The target was a chemotaxis protein from Pseudomonas.

Target sequence: MSNATRNQMAVVLNQLDELRGSVNELFRLELAEVTELTGHQTVDDKQSIAQCFATLEASIVDMEQTLAMLAEATEQRGAV

Starting antibody Fv: VH: QITLKESGPTLVKPTQTLTLTCTVSGFSVSLYKMHWIRQPPGKALEWLGVIKYFDDKKYNAAFMSRLTITKDNSKNQVVLTMNNMDPVDTATYYCARSGSRVYLLDYWGQGTLVTVSS VL: DIQMTQSPSSLSASVGDRVTITCKASQDLVLYLAWYQQKPGKAPKLLIYDAFNRHTGVPDRFSGSGYGTDFTFTISSLQPEDIATYFCQQTYKIPLTFGQGTKLEIK

In silico complex, binder last:
Amino acid sequence: MSNATRNQMAVVLNQLDELRGSVNELFRLELAEVTELTGHQTVDDKQSIAQCFATLEASIVDMEQTLAMLAEATEQRGAV
Amino acid sequence: QITLKESGPTLVKPTQTLTLTCTVSGFSVSLYKMHWIRQPPGKALEWLGVIKYFDDKKYNAAFMSRLTITKDNSKNQVVLTMNNMDPVDTATYYCARSGSRVYLLDYWGQGTLVTVSS
Amino acid sequence: DIQMTQSPSSLSASVGDRVTITCKASQDLVLYLAWYQQKPGKAPKLLIYDAFNRHTGVPDRFSGSGYGTDFTFTISSLQPEDIATYFCQQTYKIPLTFGQGTKLEIK
Repeated sequence: MSNATRNQMAVVLNQLDELRGSVNELFRLELAEVTELTGHQTVDDKQSIAQCFATLEASIVDMEQTLAMLAEATEQRGAV
Repeated sequence: QITLKESGPTLVKPTQTLTLTCTVSGFSVSLYKMHWIRQPPGKALEWLGVIKYFDDKKYNAAFMSRLTITKDNSKNQVVLTMNNMDPVDTATYYCARSGSRVYLLDYWGQGTLVTVSS
Repeated sequence: DIQMTQSPSSLSASVGDRVTITCKASQDLVLYLAWYQQKPGKAPKLLIYDAFNRHTGVPDRFSGSGYGTDFTFTISSLQPEDIATYFCQQTYKIPLTFGQGTKLEIK
């Protein structure tokens, strides 16, 4: 794997970390708004929001794992 | 089927170096975060460290001066090395993985008891 | 580091009882909390993740709730095979930290 390719993978990983932070902040804000609402459906709203954000978190992890698979495949191409 | 198995010495003398190997099947160690955790007899679990993608490593500050975690992708193994063992390090040592959820330890090894005594 | 405080430290109950264990975090975890069952001499077994989701194959009598810093684990009807130590883990930040455990026994 070339140095340029390795450096670009590191850039993508850093961007995914920044995205994770932004997603976590959005989650805190959405939960805070639901907590301020009164009413009988607050539990269901929190669970629905949590499921959406769990999917966002899992998608970020899926992208990290996909980059790891790409790096492993690129290293294997150098073997003869 | 996903399995993790810890192997290594069960008895270590004080000041010696402990080396434990976690051998996994059913997944590649290059694609998951791999953790070491220990449980002293009768005490809470203690997280030791993780090796992540691209060999990124994080250690618990309490152990970082004497702890090394490495991996061998070709053997599908993760290795714990802990220097200068002391009787207080007597514990059951576990390897575990996380991957699809941030720091959720979804599969654990059976554990290996390491006793540190003269 | 995030401190996890679990209560009670031990609990004795009868078959069929409702059992409740609590876990308090020193920082806001949002929902990043897991519950484990550990039987003597064995590895921890994941029961609940993200505070309320049951792991695959976990019986319906096990449940979790809470958010932020206060979390609850419940066994709705205690069975004899549920004798174990139960503990929480925050899954939010390294270093990963664990509750000290609740030893559950049958009367």

All structures and binding effects described here were predicted by computation, and none was measured.

## Candidate 1: H:R101I

The predicted effect of H:R101I was negative, so the starting design remained the current lead. (H: and L: mark the antibody's heavy and light chains, each numbered sequentially; target residues have no prefix.) In CDR-H3, H:R101 had rested against A54, whereas the isoleucine variant could not be placed reliably. This position may prefer a polar side chain.

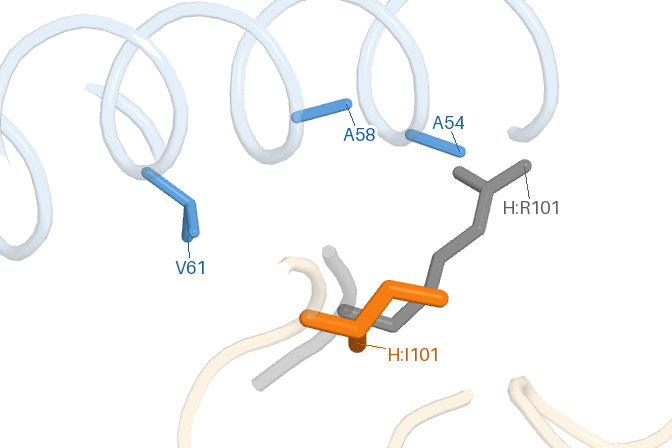
H:R101I near target A54, A58 and V61, with the old side chain gray, the new one orange and target residues blue. These views use one predicted model apiece and draw its polar contacts as dashes; the text goes by what most predictions agree on, which may be fewer bonds.

## Candidate 2: H:Y53H

H:Y53H, in CDR-H2, had a neutral predicted effect and was not kept. Tyrosine lay against E64 and A68, while the smaller histidine reached only A68, suggesting that the E64 contact mattered little.

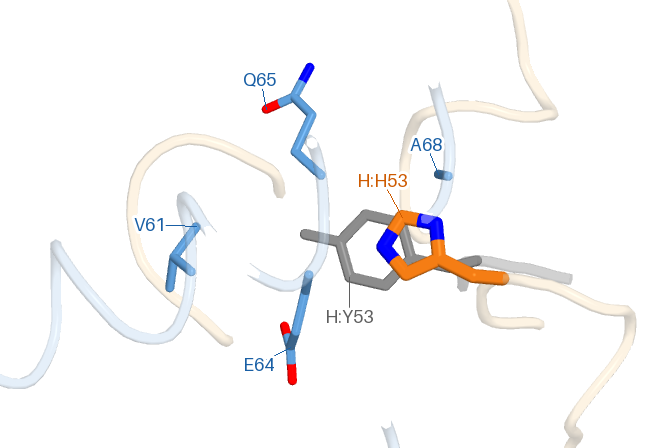
H:Y53H with target V61, E64, Q65 and A68.

## Candidate 3: H:L31D

For H:L31D, in CDR-H1, the predicted effect was negative, and leucine stayed. It had contacted A68 and M69 and made a backbone hydrogen bond to Q65. Aspartate gave no dependable binding arrangement, plausibly because burying a charge against alanine and methionine is costly.

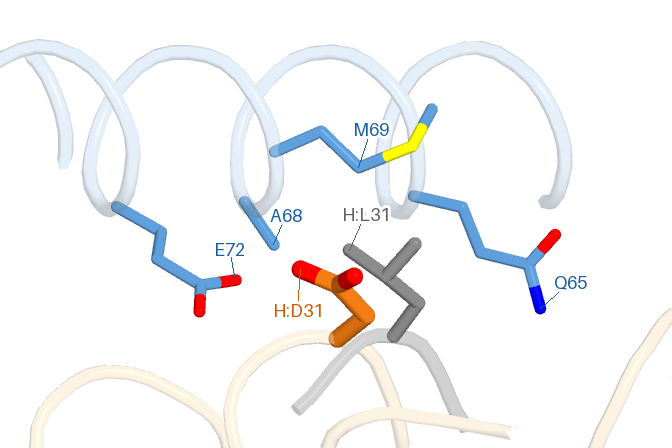
H:L31D beside target Q65, A68, M69 and E72.

## Candidate 4: L:V30I

L:V30I, in CDR-L1, had a strongly positive predicted effect and became the current lead. Isoleucine retained valine's contacts with F27 and R28 and also reached N24, while framework residue L:Y67 gained a contact with T35. The extra carbon probably filled space that valine had left open.

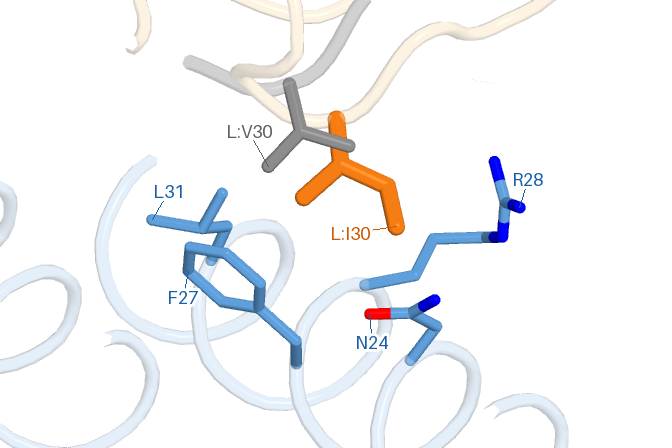
L:V30I among target N24, F27, R28 and L31.

## Candidate 5: H:F54L

The predicted effect of H:F54L was positive, and this CDR-H2 mutation joined L:V30I in the current lead. Phenylalanine had touched M9, L13, L67 and A71; leucine settled against M9, A10 and L13. A smaller, branched side chain may have fitted this hydrophobic patch better than the flat ring, despite its shorter reach.

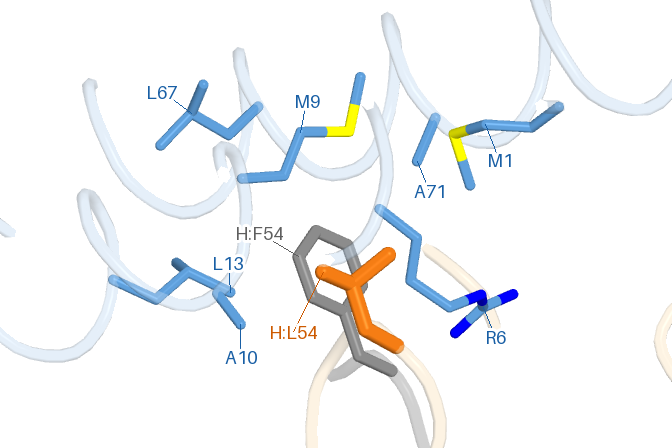
H:F54L with target M9, A10, L13, L67 and A71.

## Candidate 6: H:S100M

With H:S100M, in CDR-H3, predicted binding was essentially unchanged, and serine was retained. Both residues only grazed V61, so the longer side chain apparently found nothing further to engage.

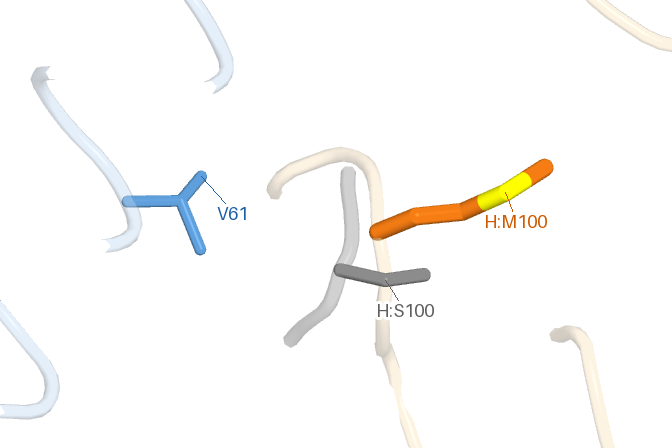
H:S100M near target V61.

## Candidate 7: H:L54Q

H:L54Q had a strongly negative predicted effect and was dropped. Leucine had sat against M9, A10 and L13, but with glutamine the modelled complex became uncertain. The two side chains are broadly similar in size, which pointed to the polar amide as a poor match for this nonpolar surface.

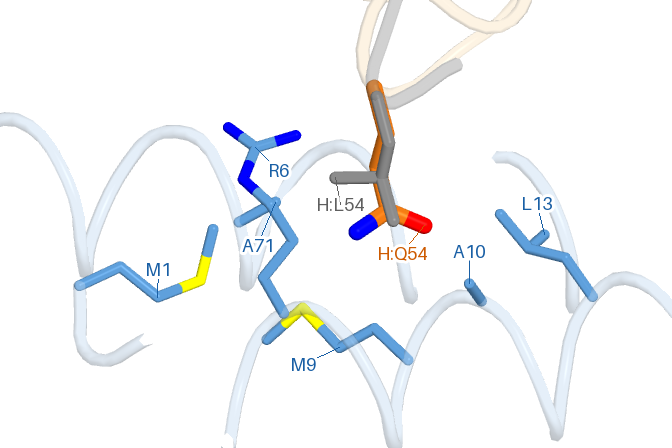
H:L54Q laid onto the earlier design's pose, with target M9, A10 and L13.

## Candidate 8: H:Y53N

The predicted effect of H:Y53N was neutral, leaving the current lead in place. Tyrosine had by now been contacting L13, E64 and A68, of which asparagine kept only E64. Elsewhere, H:R101 met E57 and H:Y103 met R20, while a like-charge pairing of H:K33 with R20 gave way to one of H:D56 with D17. These shifts may have balanced out, but as with histidine, tyrosine seemed replaceable.

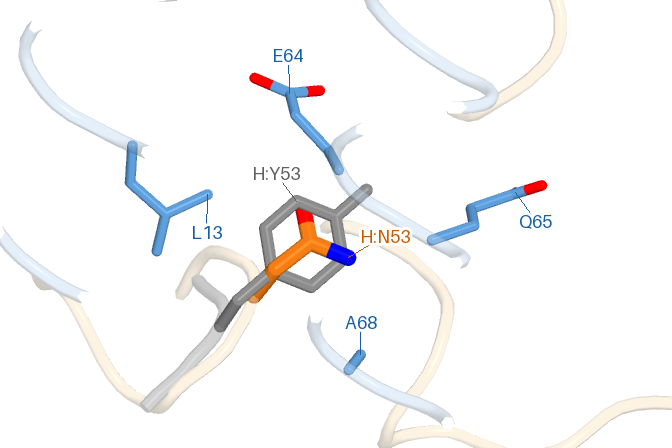
H:Y53N alongside target L13, E64, Q65 and A68.

## Candidate 9: L:D28W

For L:D28W, in CDR-L1, the predicted effect was strongly negative, and the mutation was discarded. Aspartate had lain against R28 and formed a salt bridge with it. Tryptophan instead touched target F27 and L31, with the antibody bound differently. Either the lost charge or the added bulk could have been responsible.

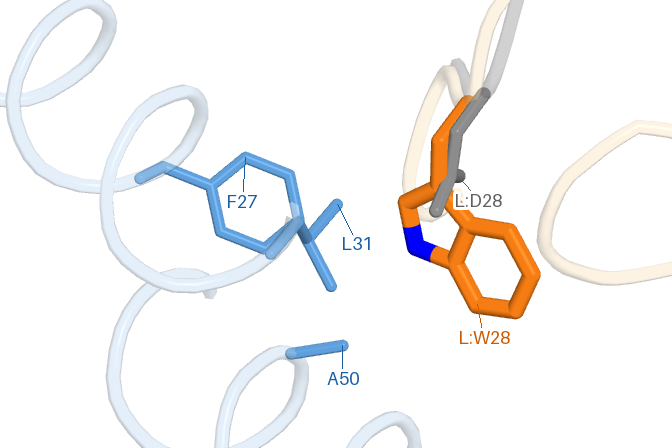
L:D28W with the old binder laid onto the new pose, showing target F27, L31 and A50.

## Candidate 10: L:D28S

L:D28S produced a strongly negative predicted effect, so aspartate stayed. Serine held no consistent contact with the target, and the binding arrangement changed again. Since both a small and a large replacement fared badly, losing the salt bridge to R28 was the likely common cause.

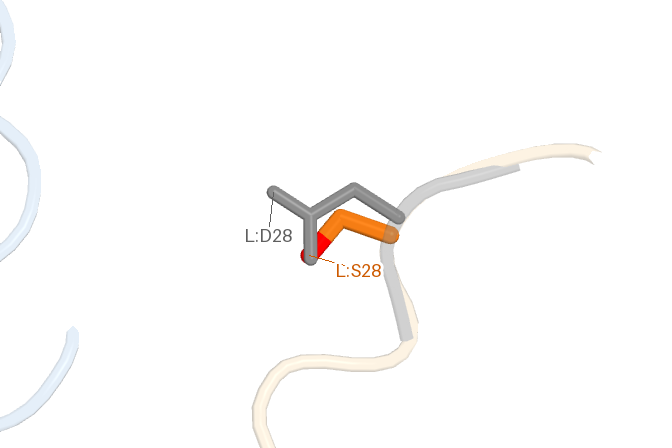
L:D28S with the old binder laid onto the new pose and no target residue near enough to draw.

## Candidate 11: L:Y92F

L:Y92F, in CDR-L3, made no appreciable predicted difference and was not adopted. Phenylalanine preserved the contact with N24 but, lacking the hydroxyl, lost the hydrogen bond to R28. That bond appeared dispensable, unlike the salt bridge to the same arginine.

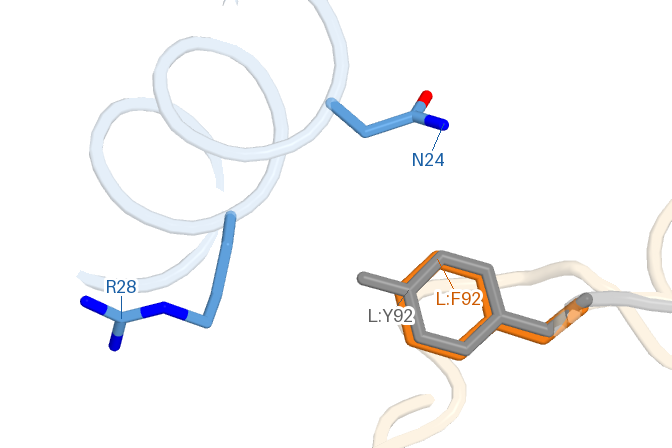
L:Y92F next to target N24 and R28.

## Candidate 12: H:K52L

The predicted effect of H:K52L, in CDR-H2, was strongly negative, and lysine was kept. It had only brushed D17; leucine made no lasting contact, and the antibody sat differently. So slight a contact did not explain the size of the loss, although longer-range attraction between lysine and D17 may have contributed.

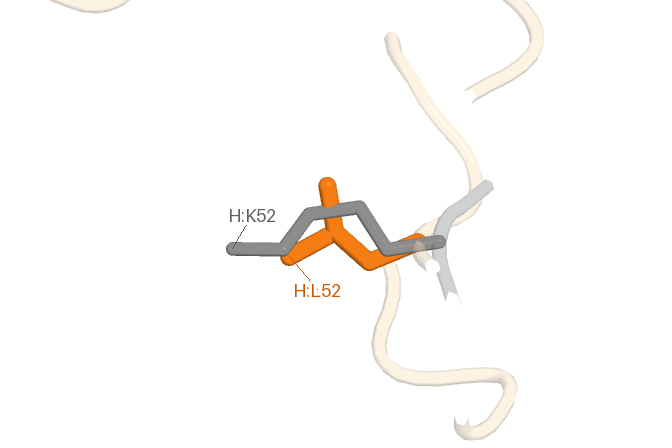
H:K52L with the old binder laid onto the new pose and no target residue within drawing range.

## Candidate 13: H:L54M

H:L54M was neutral in its predicted effect, and leucine remained. Methionine kept the contacts with M9 and L13 and exchanged A10 for R6. Taken with the phenylalanine and glutamine results, this suggested a preference for a nonpolar, nonaromatic side chain.

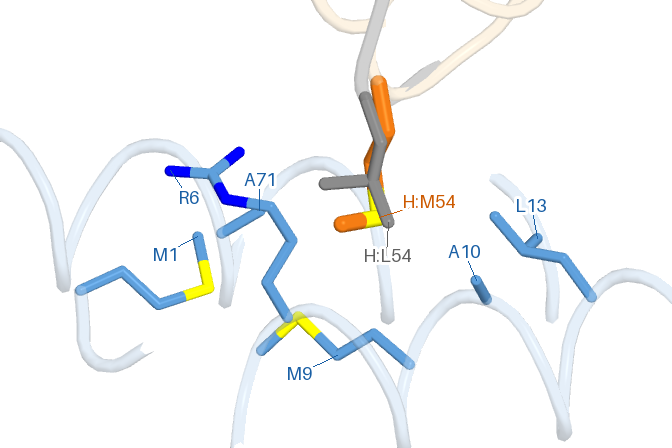
H:L54M among target R6, M9, A10 and L13.

## Candidate 14: H:R101N

For H:R101N, the predicted effect was neutral, so arginine stayed. In the current lead it only skimmed A54 and E57, and asparagine skimmed E57 alone. Polarity may have mattered more than charge here, although the unfavorable isoleucine had been tried in an earlier design.

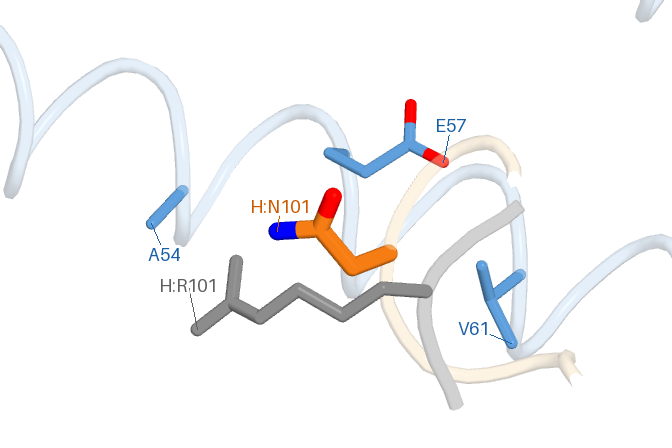
H:R101N near target A54, E57 and V61.

## Candidate 15: L:I30Y

L:I30Y had a strongly negative predicted effect and was rejected. Tyrosine still met F27 and R28 but traded N24 for target L31 in an altered binding arrangement. The site seemed sensitive to size, with valine too small and tyrosine too bulky to fit as isoleucine did.

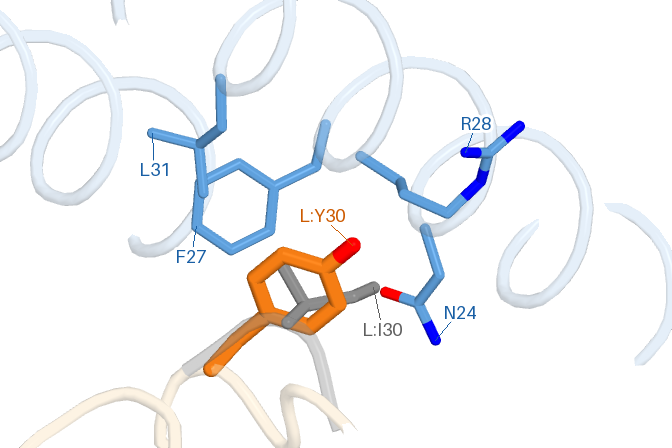
L:I30Y with target N24, F27, R28 and L31.

## Candidate 16: H:V102Q

The predicted effect of H:V102Q, in CDR-H3, was positive, and the mutation entered the current lead. Valine had leaned on R20 and E57, with a backbone hydrogen bond to E57. Glutamine gave up R20, preserved the E57 interactions and added side-chain hydrogen bonds to N24 and E57. Its amide, both a donor and an acceptor, probably suited these polar partners. Neighboring H:R101 also gained firmer contact with A54 and a salt bridge to E57, which may have helped.

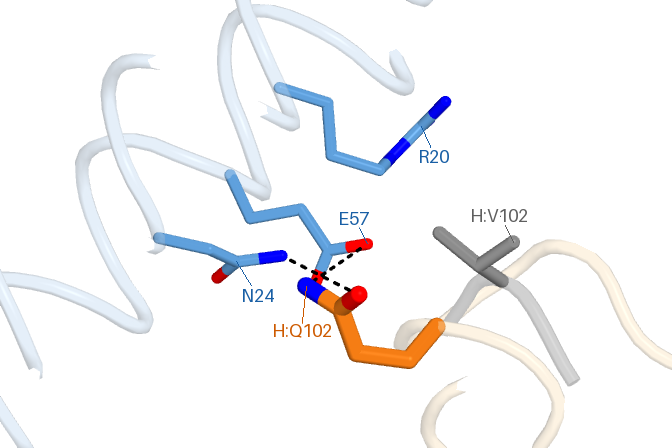
H:V102Q beside target R20, N24 and E57.

## Candidate 17: H:L31I

H:L31I had a neutral predicted effect and was not carried forward. Isoleucine maintained the backbone hydrogen bond to Q65 and the contacts with A68 and M69, and also rested against Q65. Given the aspartate result, hydrophobic character seemed more important than the exact branching.

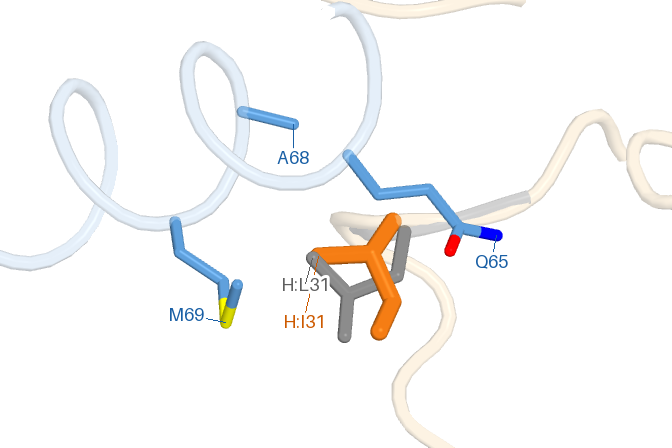
H:L31I with target Q65, A68 and M69.

## The final design and what the predictions favored

The best design combined L:V30I, H:F54L and H:V102Q. Their joint predicted effect relative to the start was strongly positive, and the interface was modelled with confidence.

Final sequence: VH: QITLKESGPTLVKPTQTLTLTCTVSGFSVSLYKMHWIRQPPGKALEWLGVIKYLDDKKYNAAFMSRLTITKDNSKNQVVLTMNNMDPVDTATYYCARSGSRQYLLDYWGQGTLVTVSS VL: DIQMTQSPSSLSASVGDRVTITCKASQDLILYLAWYQQKPGKAPKLLIYDAFNRHTGVPDRFSGSGYGTDFTFTISSLQPEDIATYFCQQTYKIPLTFGQGTKLEIK

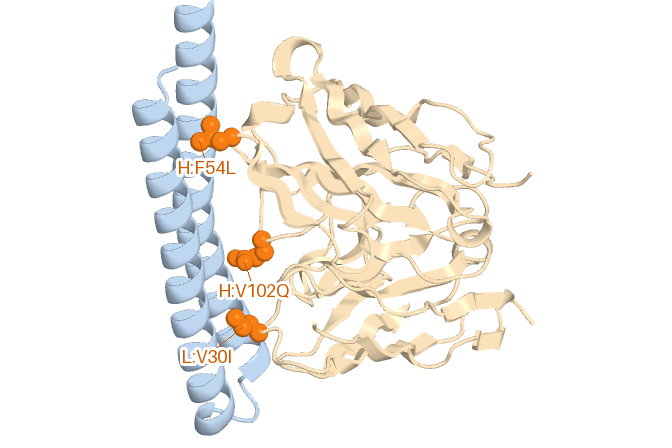
The whole final complex, with the target pale blue, the binder pale orange and side chains that differ from the start as orange spheres.

The predictions favored well-fitted hydrophobic side chains at the nonpolar parts of this target: isoleucine at L:30 against F27 and its neighbors, leucine or methionine at H:54 against M9 and L13, and leucine or isoleucine at H:31 against A68 and M69. At the polar parts, they favored aspartate at L:28 to pair with R28, glutamine at H:102 to link N24 and E57, and lysine at H:52, though its role remained unclear. H:101 accepted arginine or asparagine, while H:53, H:100 and L:92 tolerated the replacements tried without benefit.

The predictions argued against aromatic bulk at L:30 or H:54, aspartate at H:31, glutamine at H:54, branched hydrophobic residues at H:52 or H:101, and removing the negative charge at L:28.